# Mutational analysis of a minibinder against an Asgard Toprim domain-containing protein

The target is a Toprim domain-containing protein from the Asgard group, possibly a single domain of it, with the sequence: MYWKSNEKLEEYEKKLIEILQTLDDKYEDFIIIVEGKRDEQLLRDFGVEAPIIRTQAGKSRFQLVEEIARKAGKGGKILILTDFDSEGIEIAKSLSRALERYDVRVMRRLRLVIRKYMGPYRAIEELVALFKKKDFPK

The starting design is a 68-residue minibinder: QDEYEDVDREFTQEEYDAFRAAPPETQEKIAARLGLKMSEITSDPDDENFQLAVLTFLTDQAKAAAAQ

The site is largely helical and rich in positive charge. Target residues R108, R109, R111, R115 and K116 surround the hydrophobic M107, L110, L112 and V113, with Y27 and a strand bearing R105 nearby. The binder lays its N-terminal loop across this surface and meets target residues 111–116 with its third helix.

All structures and changes in binding described here are computed, and none has been measured experimentally. Mutations always refer to the binder, and each mutant is compared with the baseline, the best design up to that point.

## 1. F11→W/E48→D/Q51→R

With F11→W/E48→D/Q51→R, predicted binding is greatly reduced, and no reliable pose emerges. In the baseline, binder F11 rests on target R109 and L112, Q51 also meets L112, and E48 forms salt bridges with target R111 and R115. A bulkier ring, a shorter acid and an added positive charge could each disturb this region.

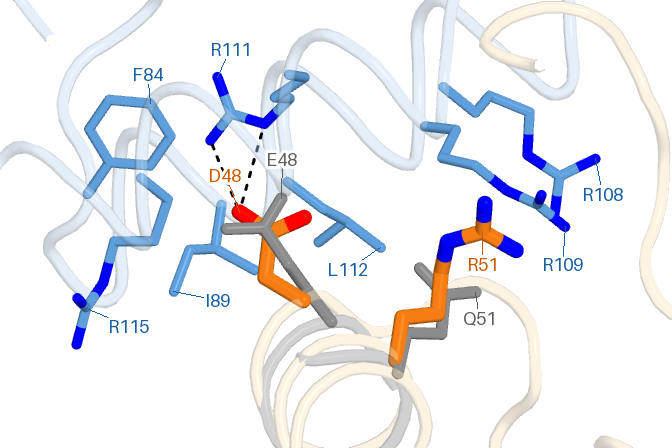
E48→D and Q51→R near target R111, L112 and R115, with old side chains in gray, new ones in orange and target residues in blue. Each close-up shows one of several predicted models, with close polar atoms joined by dashes; some don't hold up in repeat predictions, and the text doesn't count them.

## 2. D46→N/Q51→H/L52→E

The mutant D46→N/Q51→H/L52→E shows sharply reduced predicted binding and cannot be placed with confidence. Asparagine lacks the charge that pairs binder D46 with target R97, and histidine replaces a contact with target L112. Glutamate may be a poor substitute for binder L52, which packs against target R115 and K116, despite their complementary charge.

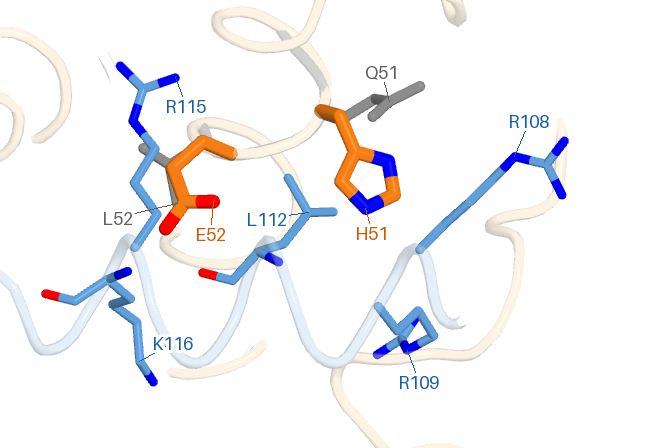
L52→E and Q51→H, laid onto the baseline pose, near target L112, R115 and K116.

## 3. R9→K

R9→K leaves predicted binding essentially unchanged, so the baseline stands. The arginine lies against target R109 despite their like charges. Lysine makes a backbone hydrogen bond to that residue instead, while binder Y4 loses one to target Y27, and the two changes may offset each other.

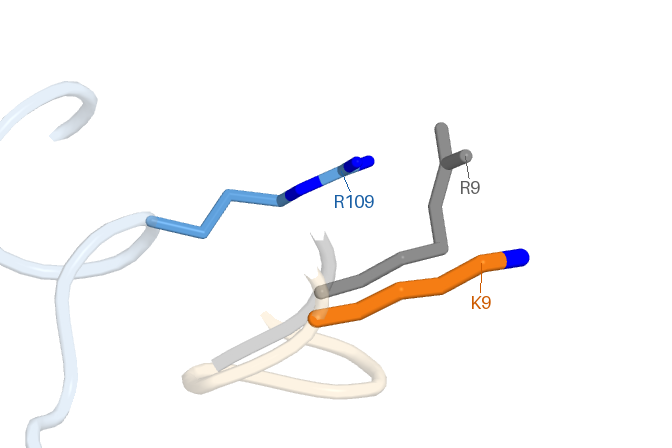
R9→K beside target R109.

## 4. Y4→W/E48→M/N49→Q

Predicted binding is reduced by Y4→W/E48→M/N49→Q. Tryptophan still contacts target I19 and K26 but lacks the tyrosine's hydrogen bond to K15. Methionine packs against target F84, I89, L112 and R115 without the glutamate's salt bridges, and Q49 drops the hydrogen bond to R115. Binder D46 also trades its salt bridge for a backbone bond to target K93. The new packing apparently cannot replace these polar interactions.

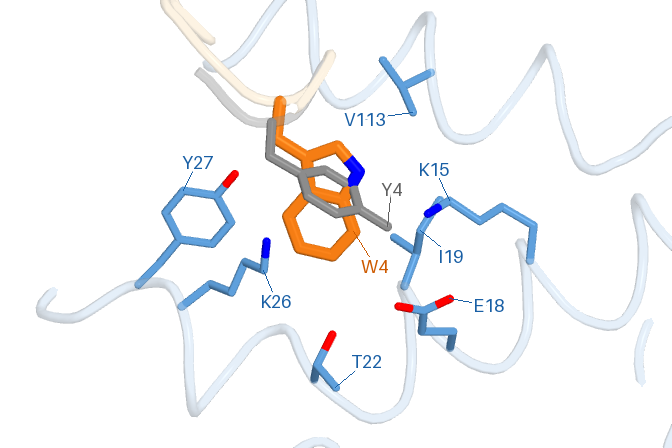
Y4→W among target K15, I19, K26 and Y27.

## 5. E10→D/L36→A/Q51→H

For E10→D/L36→A/Q51→H, predicted binding is reduced. Histidine keeps the contact with target L112 and adds a hydrogen bond to R108, while the other two positions are peripheral. However, binder V7 loses its backbone bond with target R108, and binder E3 and L52 slip from target V113 and K116, respectively. These scattered losses may outweigh the local gain.

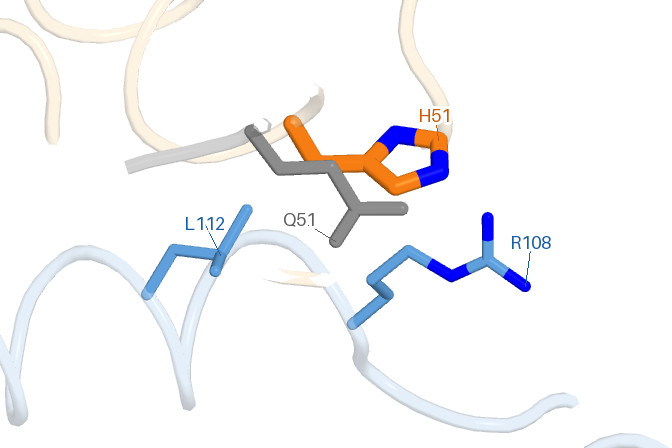
Q51→H beside target R108 and L112.

## 6. F11→L/G35→D/L36→F

F11→L/G35→D/L36→F gives greatly reduced predicted binding. Leucine fails to hold the phenylalanine's contacts with target R109 and L112, and neither D35 nor F36 engages the target steadily. The binder's N-terminal loop also loses backbone bonds to target Y27 and R108, which suggests that the F11 ring helps seat it.

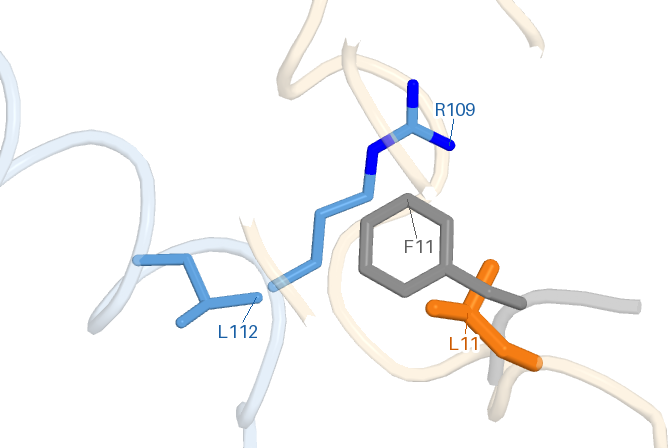
F11→L near target R109 and L112.

## 7. D8→Y/L34→Q/G35→Q

Predicted binding is improved with D8→Y/L34→Q/G35→Q, which becomes the baseline. Tyrosine exchanges a salt bridge with target R105 for packing across K77, R105, V106 and M107, a surface that plausibly suits a broad ring. Binder Q34 reaches target K116, as do L55 and T59, while Q35 grazes the target loop around P120. The three mutations cannot be credited separately.

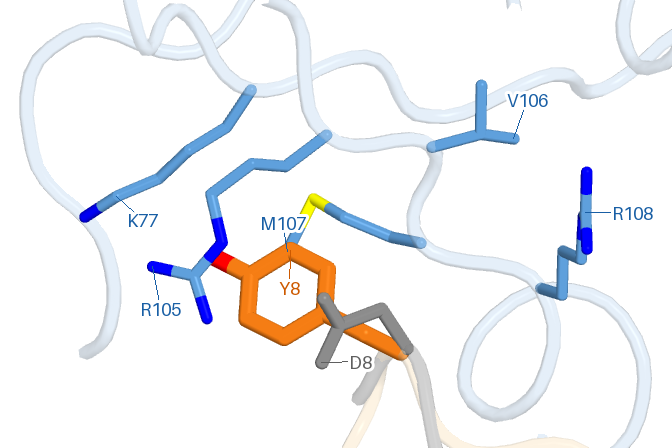
D8→Y against target K77, R105, V106 and M107.

## 8. V7→P

The single mutation V7→P yields improved predicted binding and is carried forward. Proline retains valine's packing on target Y27, M107 and L110, while the backbone hydrogen bonds shift from R108 and R109 to R109 and L110. Binder Y4 regains its backbone bond to target Y27, although binder R9 and E10 lose polar contacts. Because proline restricts the backbone, it may hold the loop in a shape that fits.

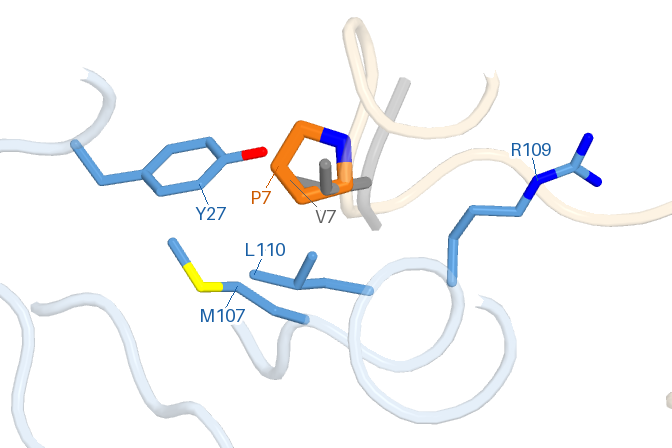
V7→P among target Y27, M107, R109 and L110.

## 9. Y8→E/D46→E/E48→Q

Under Y8→E/D46→E/E48→Q, predicted binding is strongly reduced. Binder E8 forms a salt bridge with target R105 but abandons V106 and M107. The longer E46 no longer pairs with target R97, and neutral Q48 keeps its contact with target I89 but neither salt bridge. Placement of the acidic groups seems to matter, since the binder's net charge is the same.

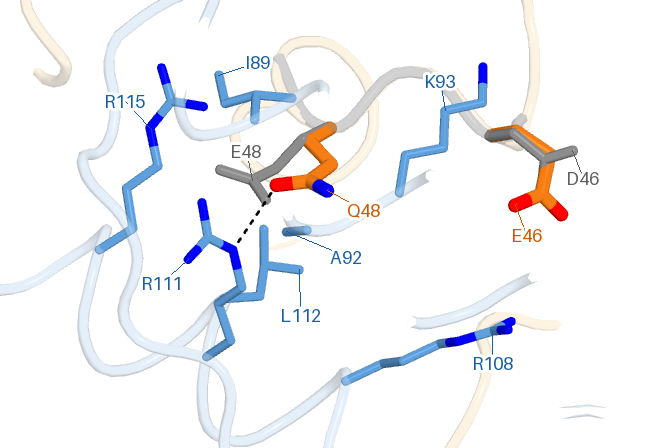
E48→Q and D46→E near target I89, K93, R111 and R115.

## 10. F11→Y/E48→I/N49→F

F11→Y/E48→I/N49→F leaves predicted binding greatly reduced, with no dependable model of the complex. Hydrophobic residues at binder positions 48 and 49 cannot reproduce the polar bonds to target R111 and R115, which is a likely cause. The effect of the added hydroxyl at position 11 cannot be separated from theirs.

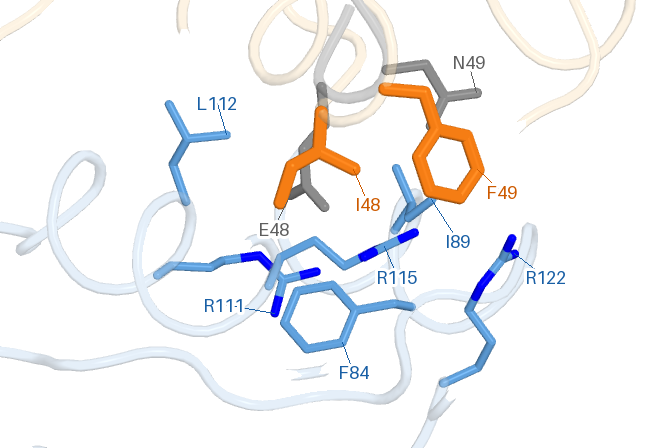
E48→I and N49→F near target I89, R111 and R115.

## 11. Y4→I/Y8→D/L52→V

The combination Y4→I/Y8→D/L52→V results in reduced predicted binding. Valine preserves the leucine's contacts, but D8 gives up the tyrosine's packing for a salt bridge with target R105. Binder I4 has no stable contact, and E5 takes over the interactions of E3 with target V113, K116 and Y117. The N-terminal loop thus appears to have slid out of register.

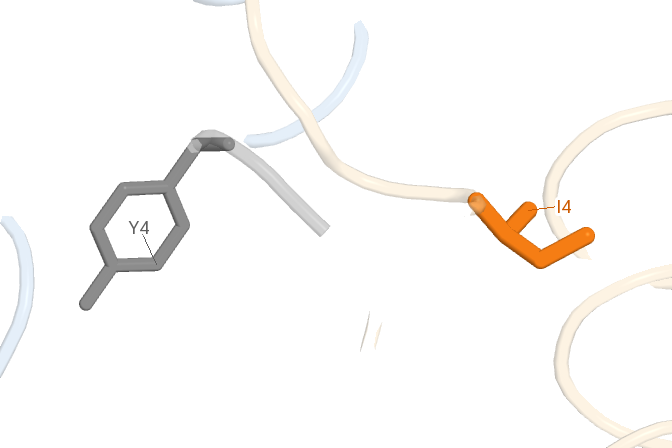
Y4→I, with the baseline binder laid onto the mutant's pose and no target residue close enough to draw.

## 12. Y4→I/R9→K/S43→G

With Y4→I/R9→K/S43→G, predicted binding is improved, and this mutant becomes the baseline. Here, with Y8 retained, binder I4 packs on target K26, L110 and V113 and keeps the backbone bond to Y27, so its displacement in mutant 11 seems to depend on context. Binder K9 adds packing and a backbone bond to target R109, while position 43 stays out of contact. R9→K alone was neutral in an earlier background, and the source of the gain is unresolved.

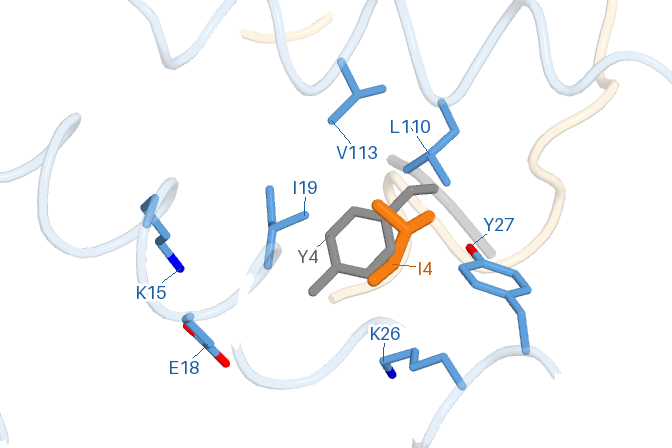
Y4→I near target K26, Y27, L110 and V113.

## 13. K9→R/E10→D/L52→M

Predicted binding is greatly reduced in K9→R/E10→D/L52→M. Binder R9 loses the lysine's packing and backbone bond to target R109 while remaining near its positive charge. D10 is marginal, and M52 adds target L112 to the leucine's contacts, although binder L55 leaves target K116. These modest changes do not fully explain so large a loss.

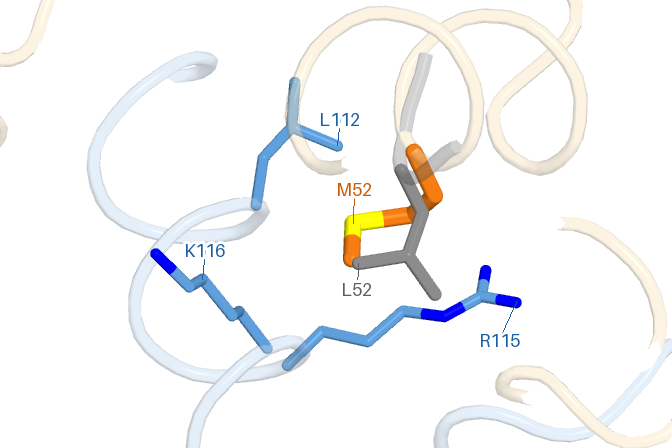
L52→M against target L112, R115 and K116.

## 14. D6→Q

On its own, D6→Q leads to reduced predicted binding. Both side chains only graze target R109, and the slight repacking elsewhere, including binder K9 leaving R109, offers little explanation. Aspartate may contribute through longer-range attraction to the basic site or by shaping the loop.

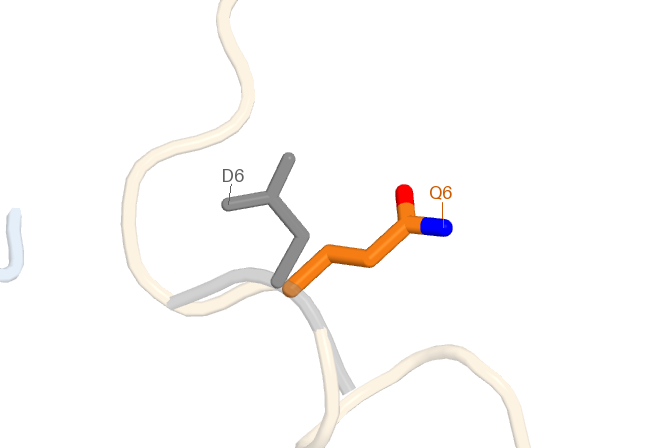
D6→Q, with no target residue close enough to draw.

## 15. P7→I/D46→L/E48→K

For P7→I/D46→L/E48→K, predicted binding is severely reduced and the pose is uncertain. Isoleucine removes the proline's constraint where the binder backbone bonds with target residues 108–110. Leucine replaces an acid now only loosely near target K93 and R97, and lysine puts a positive charge where glutamate paired with target R111 and R115. Repulsion there is plausible, though not isolated.

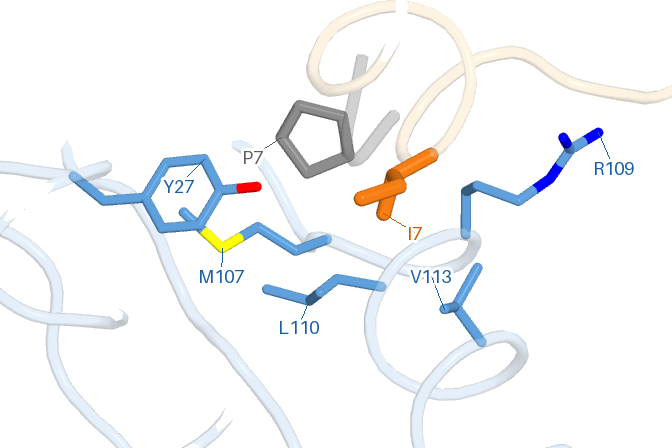
P7→I, laid onto the baseline pose, near target Y27, M107 and L110.

## 16. Y8→S/K9→Y/Q34→K

Y8→S/K9→Y/Q34→K produces greatly reduced predicted binding. Serine only brushes the target surface from R105 to M107 that tyrosine covered. Binder Y9 packs on target R109 without the lysine's backbone bond, K34 adds positive charge near target K116, and binder Q35 leaves target P120. New polar contacts from binder E3 and E10 apparently do not compensate.

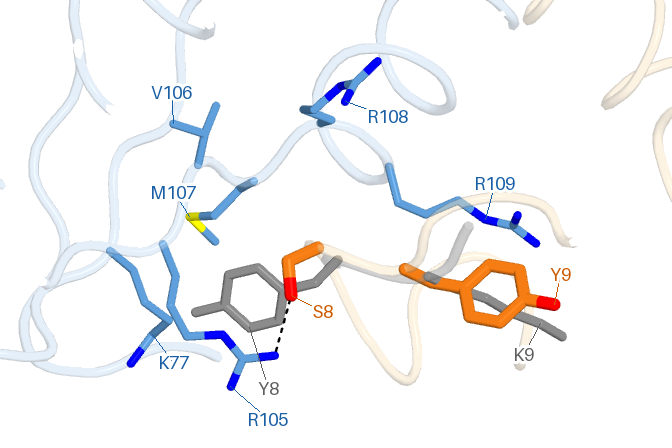
Y8→S and K9→Y along target R105, V106, M107 and R109.

## What the target favors

The best design is mutant 12, which carries Y4→I/V7→P/D8→Y/R9→K/L34→Q/G35→Q/S43→G. Its interface is modelled with confidence, and its predicted binding is greatly improved over the start.

Its sequence is: QDEIEDPYKEFTQEEYDAFRAAPPETQEKIAARQQLKMSEITGDPDDENFQLAVLTFLTDQAKAAAAQ

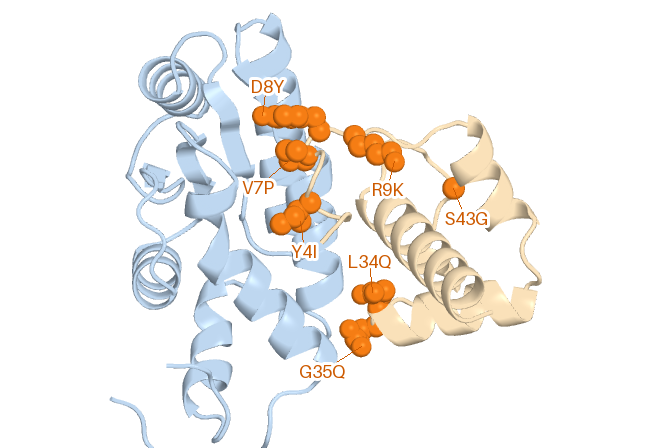
The whole final complex, with the target in pale blue, the binder in pale orange and side chains that differ from the start as orange spheres.

The predictions favor a binder loop that pairs its backbone with target residues 108–110. Proline suits binder position 7, the only gain traced to a single mutation. Around it, the favored loop has E3 against target K116 and Y117, a hydrophobic residue at 4 against L110 and V113, tyrosine at 8 across R105 to M107, and phenylalanine at 11 on R109 and L112. Aspartate is preferred to glutamine at binder position 6, and lysine is accommodated at 9.

On the binder's third helix, the predictions favor E48 between target R111 and R115, N49 hydrogen-bonded to R115, and Q51, L52 and L55 covering the surface from L112 to K116. Every mutant that replaces binder E48, F11 or Y8 has reduced predicted binding, although each also carries other mutations. The changes to avoid appear to be neutralizing or reversing the charge at 48, altering the ring at 11, and trading the packing at 8 for a small or acidic side chain, however basic the site.